Scientist: A strand arginine in the target meets the binder's N-terminal loop and two of its helices. The target is a carboxypeptidase regulatory-like domain-containing protein from Gammaproteobacteria.

Target: MMKLSIRTSLLLCALLYPISSVYSLQTAPSTFIQGHLCSQAQNGLPAPGLLISLVHPELGRSAPVFTDRHGNFTMANIPIMENPYYIEIYWGQRLIYRNSVYIPGPVQLPDLCL

Starting minibinder: GPSSLFKSSKKKAEIVIEYAKQVVYNYREEKKEGEKTPEELFEDAFFNLETLYSFLQNLYKENKGEVAEQLKKLEKIMKEFKEEYEEEELQ

Computed backbone of the complex, before any changes:
């Protein structure tokens, strides 16, 4: 059974983190992505409390964000790179999704039901 | 300052620690509300701490030495939180 209350608390933390990153005075070329995650097991209902991180061969692993109560997430301050990133999504300790993603500018990722 | 999502490993680990502290804080606040049993609240909170621990273990594997202290700190947070819960169940 999904544990809704704790995932909601983590969603609040994720929302606050991107805001803090925006106050930087100097920028290299960077962009953002947005996405929506849903649950196949729950017939497409939003999937809150999933952890998302980017991994790049040259940059390593990004700071994480979490999906909010509506299953949405935003990752900001992503350096623009010639090679694709890997996006990784965790449910608890389990890696449930990993795929390459090209991020040449702002991207709204296709909805993903996991 | 650093504006990249790919902050230093130490800063990423510090963010994880702050999330962990918030998980424990939210447990304590929700327990006061009385809408869920302490067991339900603890299981949810500890699951999220385990998620954060797994992320920090990955950072540790990738950047050994820079986050070892944060990994130990998270282990301490988890241990003390579990002890807090167990003591509450004995009352």
């Amino acid at each position: 059974m999904m544990k809704l209350s704790i995932r909601t608390s983590l969603l609040l933390c994720a929302l606050l983190y991107p805001i803090s990153s925006v106050y930087s005075l100097q920028t290299a070329p960077s962009t953002f992505i947005q996405g929506h995650l849903c649950s196949q097991a729950q017939n497409g209902l939003p999937a809150p409390g999933l952890l998302i991180s980017l991994v790049h061969p040259e940059l390593g692993r990004s700071a994480p964000v979490f999906t909010d109560r509506h299953g949405n997430f935003t990752m900001a301050n992503i350096p623009i790179m010639e090679n694709p990133y890997y996006i990784e999504i965790y449910w608890g300790q389990r890696l449930i999704y990993r795929n390459s993603v090209y991020i040449p500018g702002p991207v709204q990722l296709p909805d993903l039901c996991l | 300052g650093p504006s990249s999502l790919f902050k230093s490993s130490k800063k990423k680990a510090e963010i994880v620690i702050e999330y962990a502290k918030q998980v424990v804080y939210n447990y304590r606040e929700e327990k006061k509300e009385g809408e869920k049993t302490p067991e339900e609240l603890f299981e949810d909170a500890f699951f999220n701490l385990e998620t954060l621990y797994s992320f920090l273990q990955n950072l540790y594997k990738e950047n050994k030495g820079e986050v070892a202290e944060q990994l130990k700190k998270l282990e301490k947070i988890m241990k003390e939180f579990k002890e807090e819960y167990e003591e509450e169940e004995l009352q």

Colleague: That is the target's Arg61. All structures and binding changes here are computed, and none is confirmed by measurement. Each mutant of the binder is compared with the baseline, the best design so far.

Scientist: What about glutamine in place of Phe6, with leucine in place of both Phe55 and Asn58?

Colleague: Computed binding goes down sharply, and no reliable complex emerges. Phe6, in the loop, ordinarily nestles among the target's Leu54, Leu59 through Ser62, Pro79 and Tyr85; Phe55, on helix 2, meets target Leu51, Arg61 and Pro64. Losing those greasy rings probably matters more than changing peripheral Asn58.

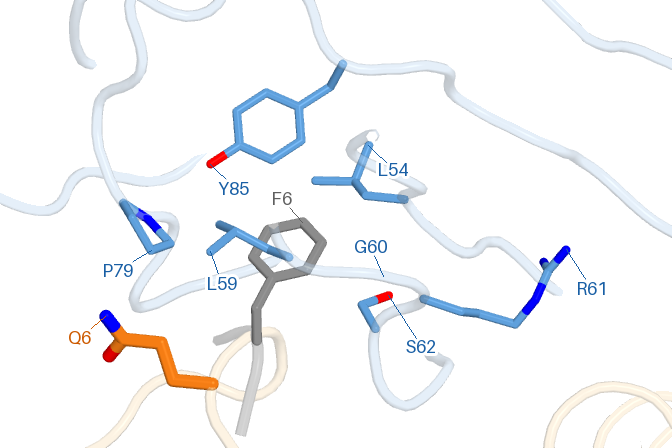
Glutamine in place of Phe6 near target Leu54, Pro79 and Tyr85; old side chains are gray, new ones orange, target residues blue. Dashes in these pictures mark polar contacts in a single prediction; a bond that most other predictions lack is treated as absent in the text.

Scientist: Alanine in place of Pro2, and threonine in place of Ser54?

Colleague: The calculation favors this pair, which becomes the baseline. Position 2 has no lasting contact either way. On helix 2, Thr54 keeps serine's contact with target Gln93 and adds Tyr90, plausibly through its extra methyl group.

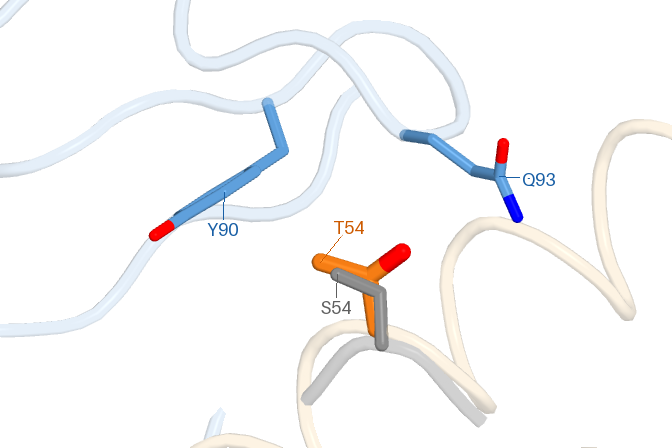
Threonine in place of Ser54, with target Tyr90 and Gln93.

Scientist: Arginine in place of Gln22, on helix 1?

Colleague: It is predicted to diminish binding. Neither side chain steadily touches the target, and binder Glu62 even gains packing against Arg61, so the contacts don't explain it.

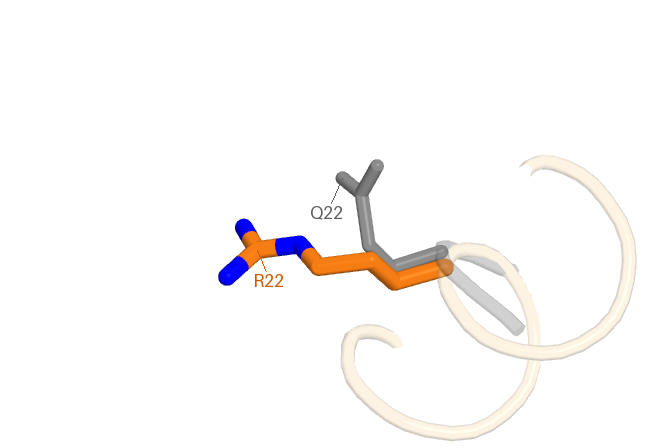
Arginine in place of Gln22, with no target residue nearby.

Scientist: Valine in place of Ser4, arginine in place of Gln22 and leucine in place of Glu30?

Colleague: Strongly disfavored by the calculation, with no dependable placement. Ser4 only grazes target Asn77 and Pro79, and the other two lack steady contacts. The arginine is already unfavorable alone, but the size of the loss is unexplained.

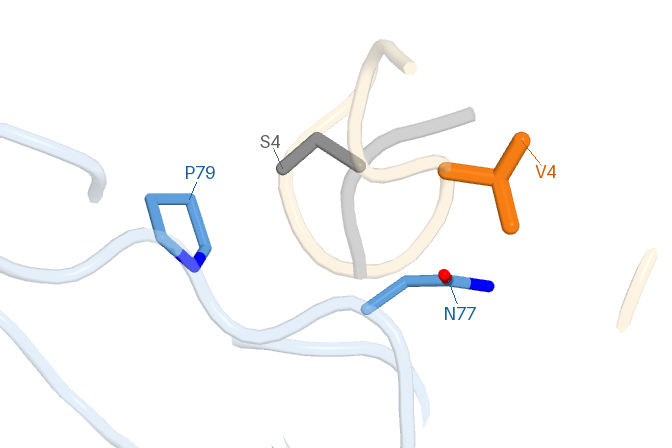
Valine in place of Ser4, with target Asn77 and Pro79.

Scientist: Glutamine in place of Phe47, asparagine in place of Thr51 and serine in place of Glu62?

Colleague: Computed binding goes far down, and the pose becomes uncertain. In the baseline, Phe47 rests on target Trp91 and Gly92, Thr51 touches target Leu51 and hydrogen-bonds to Gly92's backbone, and Glu62 forms a salt bridge with Arg61. Removing nonpolar surface and a charge pair together leaves the blame unassigned.

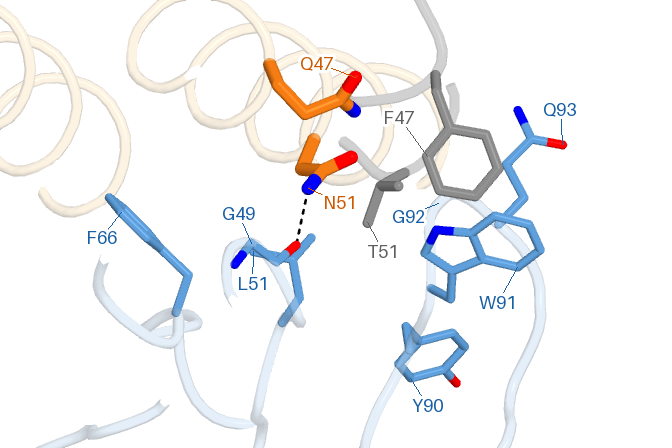
Asparagine in place of Thr51 and glutamine in place of Phe47, near target Leu51, Trp91 and Gly92.

Scientist: On helix 1, leucine in place of Lys12, alanine in place of Val23 and leucine in place of Glu30?

Colleague: These are predicted to boost binding and are carried forward. Only position 12 steadily touches the target. Lysine's hydrogen bond to Arg61's backbone gives way to leucine packing on Arg61, with target Ser62 and Ala63 still covered. Removing a positive charge beside an arginine may help. Meanwhile, target Phe66 trades binder Tyr19 for Asn48 and Thr51.

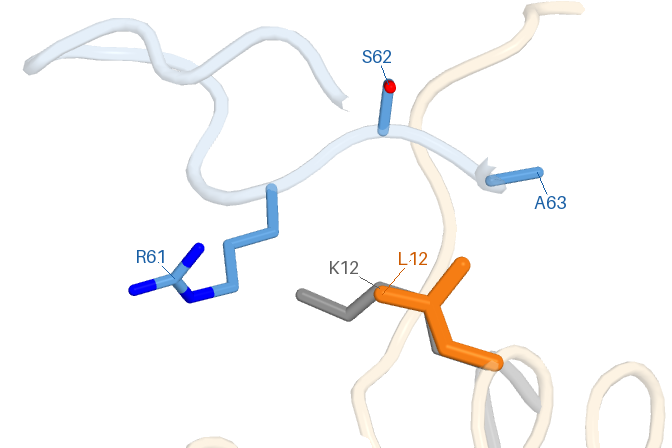
Leucine in place of Lys12, overlaid beside target Arg61, Ser62 and Ala63.

Scientist: In the loop, asparagine in place of Ser3, valine in place of Leu5 and leucine in place of Lys7?

Colleague: Computed binding goes up, making this the baseline. Val5 keeps leucine's backbone hydrogen bonds to target Ala63 and Asn77, and extends its packing to Asn77 and Ile78. Valine favors extended backbones, which may suit this strand-like pairing, though it isn't tested alone. Positions 3 and 7 remain marginal, while binder Glu50 gains a hydrogen bond to target Gln93.

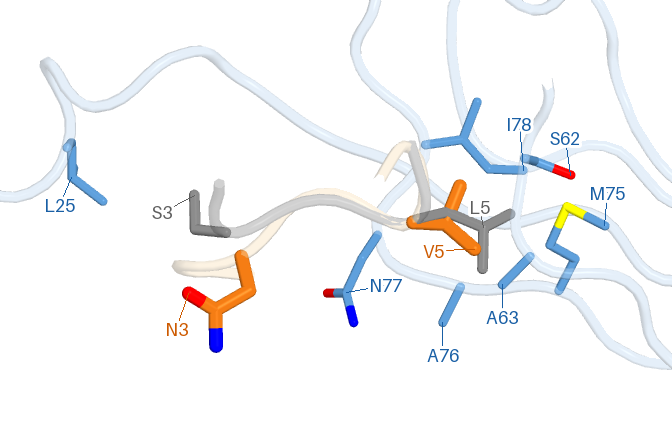
Valine in place of Leu5 and asparagine in place of Ser3, near target Ala63, Asn77 and Ile78.

Scientist: Leucine in place of Phe47, methionine in place of Phe55 and arginine in place of Glu62?

Colleague: That is predicted to be very harmful; no convincing pose remains. It removes the ring against target Trp91 and the one now against target Leu51, Ser53, Pro64 and Tyr90. It also turns Arg61's salt-bridge partner positive, inviting repulsion. Any of these could contribute.

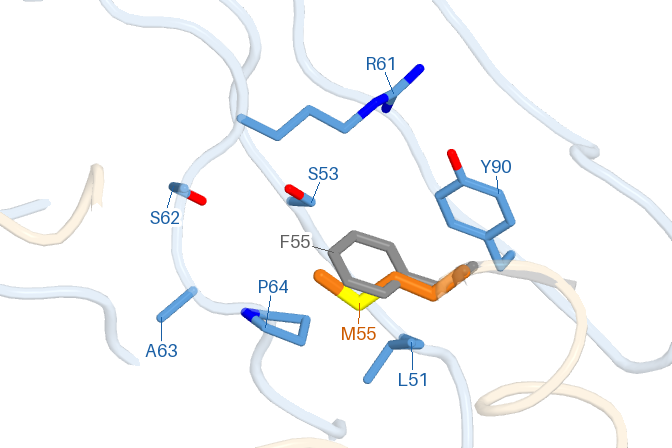
Methionine in place of Phe55, overlaid near target Leu51, Pro64 and Tyr90.

Scientist: Just histidine in place of Leu12?

Colleague: The calculation strongly disfavors it and cannot place the binder reliably. Leucine lies against target Arg61, Ser62 and Ala63. Since lysine also docks there, the trouble may be the rigid ring more than its polarity.

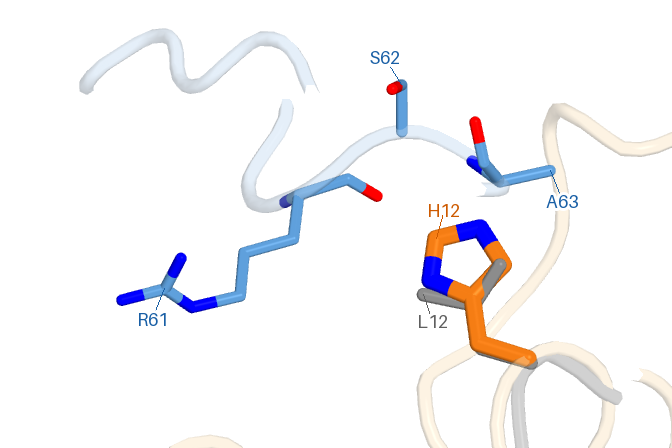
Histidine in place of Leu12, overlaid beside target Arg61, Ser62 and Ala63.

Scientist: Phenylalanine in place of Leu12, leucine in place of Phe55 and glutamine in place of Leu59?

Colleague: Computed binding goes down steeply, without a trustworthy pose. The binder's Leu59 only brushes Arg61, so likelier causes are another ring at position 12 and less coverage of target Pro64 and Tyr90 from position 55.

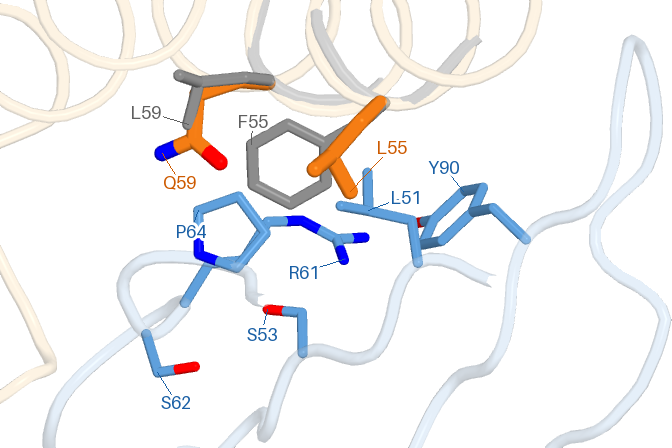
Leucine in place of Phe55 and glutamine in place of Leu59, overlaid near target Arg61, Pro64 and Tyr90.

Scientist: Tyrosine in place of Phe6?

Colleague: It is predicted to diminish binding greatly. The ring keeps most of its neighbors, but packing on target Leu54 becomes a hydrogen bond to that residue's backbone. Perhaps the bond cannot repay burying a hydroxyl in a snug pocket.

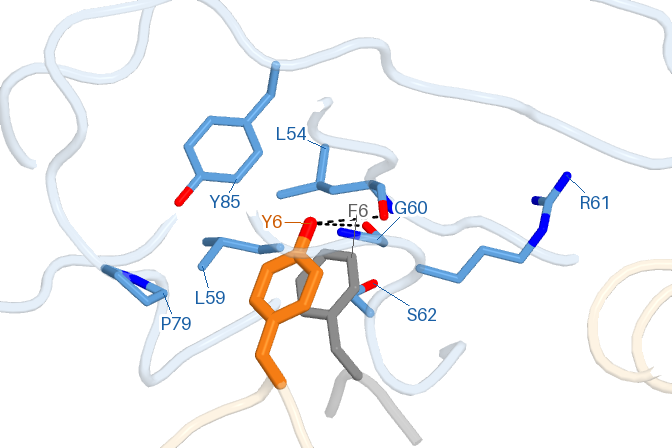
Tyrosine in place of Phe6, with target Leu54, Pro79 and Tyr85.

Scientist: Leucine in place of Asn48, threonine in place of Asn58 and glutamate in place of Lys73?

Colleague: Together they are predicted to be harmless but no help, so the baseline stays. Leu48 touches target Phe66 as asparagine does, Thr58 gives up a hydrogen bond to target Tyr90, and position 73, on helix 3, has no steady contact. Binder Asn3 gains a backbone bond, while Thr51 and Leu52 lose some packing.

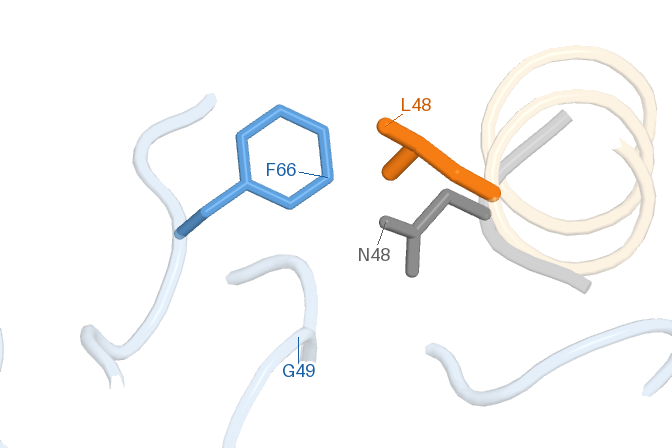
Leucine in place of Asn48, with target Gly49 and Phe66.

Scientist: Glutamate in place of Val5, and arginine in place of Asn26?

Colleague: Computed binding is about level, and neither is kept. Position 26 stays clear of the target. Glu5 retains the backbone bond to target Ala63 and packing on Asn77 but sheds valine's other contacts. Binder Thr54 newly reaches target Arg94, possibly compensating.

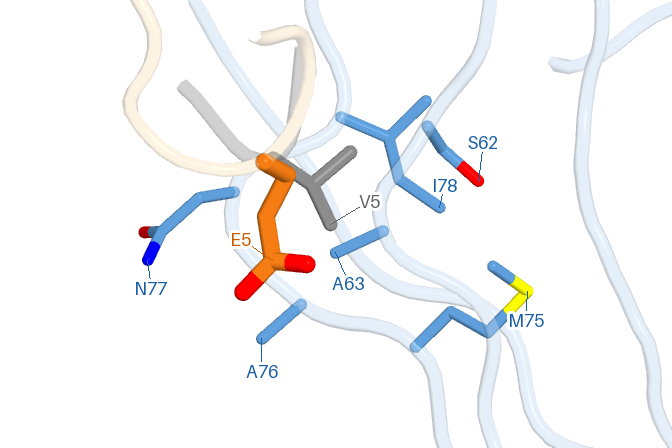
Glutamate in place of Val5, with target Ala63, Met75 and Asn77.

Scientist: Alanine in place of Ser4, threonine in place of Val5 and serine in place of Thr54?

Colleague: This mutant is disfavored by the calculation. The pose shifts, Ala4 stays marginal, and Thr5 keeps only the backbone bond to target Ala63. Ser54 still bonds to target Gly92 but loses Tyr90. Thinner packing at both sites may be responsible.

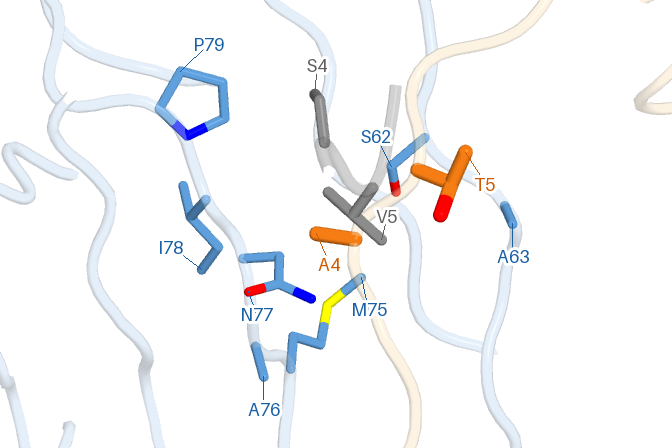
Threonine in place of Val5 and alanine in place of Ser4, near target Ala63, Asn77 and Pro79.

Scientist: Tryptophan in place of Phe6, and isoleucine in place of Tyr19?

Colleague: A large drop in binding is predicted. Trp6 adds packing on target Ile78 and backbone hydrogen bonds, but the binder shifts and Val5 loses its bond to target Ala63, suggesting the bigger ring displaces the loop. Ile19 still touches target Pro64 and Phe66, yet lacks tyrosine's current bond to Pro64's backbone.

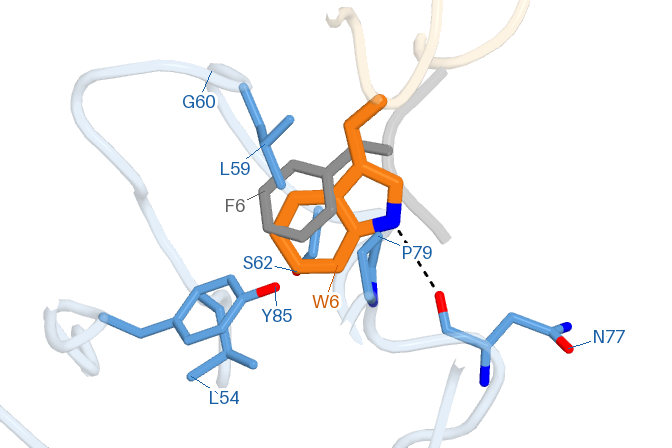
Tryptophan in place of Phe6, near target Leu59, Asn77 and Tyr85.

Scientist: Threonine in place of Asn58, on its own?

Colleague: It is predicted to be helpful and joins the baseline. Thr58 gives up the hydrogen bond to target Tyr90, merely skimming it and Arg61, while binder Thr54 gains packing on target Arg94. That only partly explains the gain. Its companions in the earlier, neutral mutant may have masked the benefit.

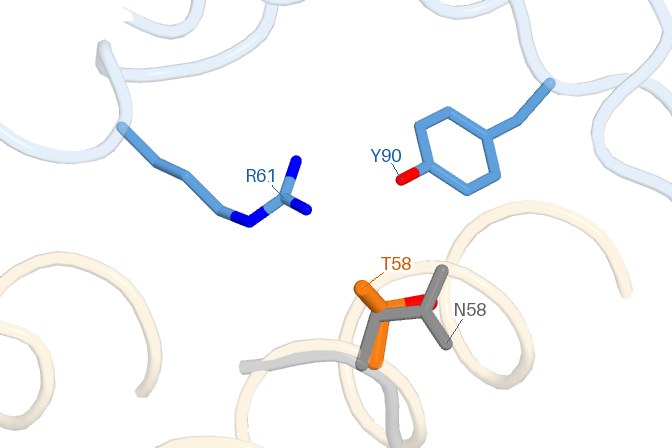
Threonine in place of Asn58, with target Arg61 and Tyr90.

Scientist: Phenylalanine in place of Leu12, alanine in place of Leu52 and tryptophan in place of Phe55?

Colleague: Computed binding goes down heavily, with no credible pose. Alanine removes the side chain packed against target Leu51 and Phe66, while bulkier groups at 12 and 55 may crowd Arg61 and Pro64. Their effects cannot be separated.

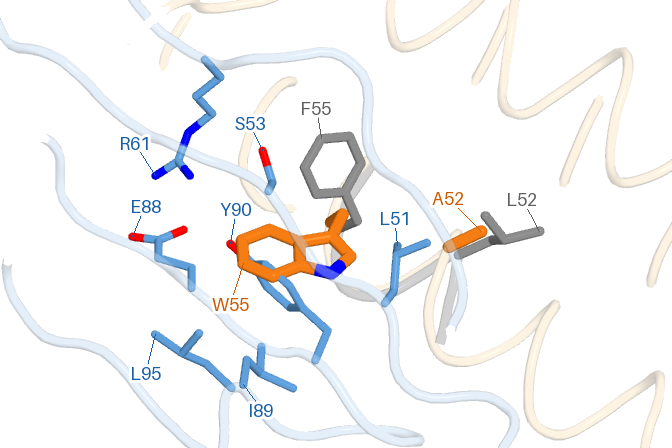
Tryptophan in place of Phe55 and alanine in place of Leu52, overlaid near target Leu51 and Tyr90.

Scientist: Alanine in place of Phe6?

Colleague: The calculation finds it very harmful. Ala6 leaves the pocket and only grazes target Tyr90. The binder shifts, and Val5 loses its backbone bonds to target Ala63 and Asn77, suggesting that phenylalanine anchors the whole loop.

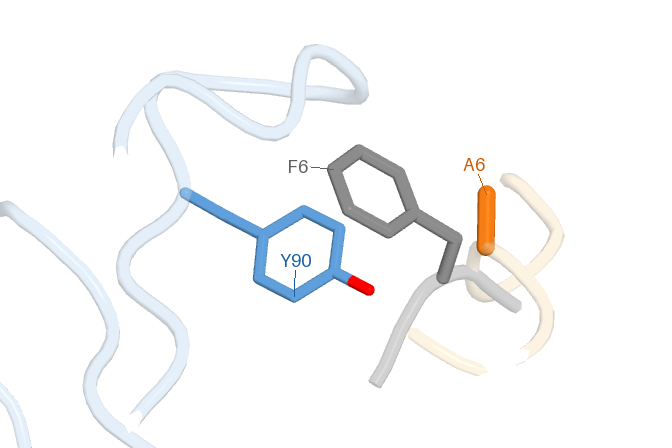
Alanine in place of Phe6, overlaid with target Tyr90.

Scientist: Which design is best overall?

Colleague: The baseline that gains Thr58, also carrying Ala2, Asn3, Val5, Leu7, Leu12, Ala23, Leu30 and Thr54. Its predicted binding is far better than the start's, with a confidently modelled interface.

Final design: GANSVFLSSKKLAEIVIEYAKQAVYNYRELKKEGEKTPEELFEDAFFNLETLYTFLQTLYKENKGEVAEQLKKLEKIMKEFKEEYEEEELQ

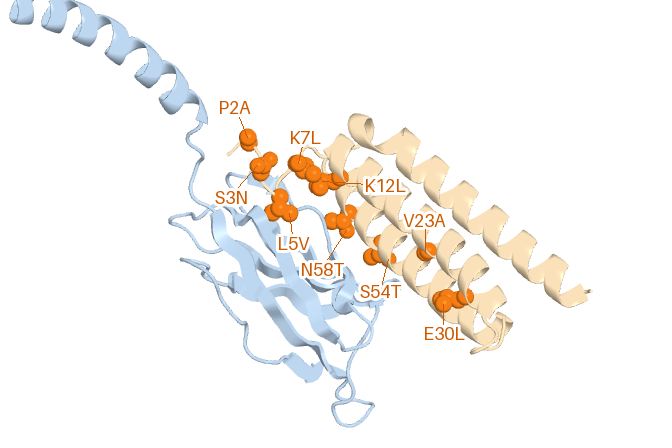
The final complex, target pale blue and binder pale orange, with mutated side chains as orange spheres.

Scientist: So what does this target want from a binder?

Colleague: The predictions favor phenylalanine at binder position 6, in the pocket lined by target Leu54, Pro79 and Tyr85; smaller, larger and hydroxyl-bearing replacements all fare badly. Beside it, position 5 pairs with the target backbone, and valine packs well, though glutamate appears tolerable. They favor leucine at 12, against Arg61, and threonine at 54 and 58, near Tyr90.

The favored designs also keep binder Phe47, Leu52 and Phe55 for nonpolar packing, Tyr19 and Thr51 for bonds to the target backbone, and Glu62 opposite Arg61, although those are only tested in combinations. Avoid rings at 12, arginine at 22, and trading Phe6's fit for extra hydrogen bonds.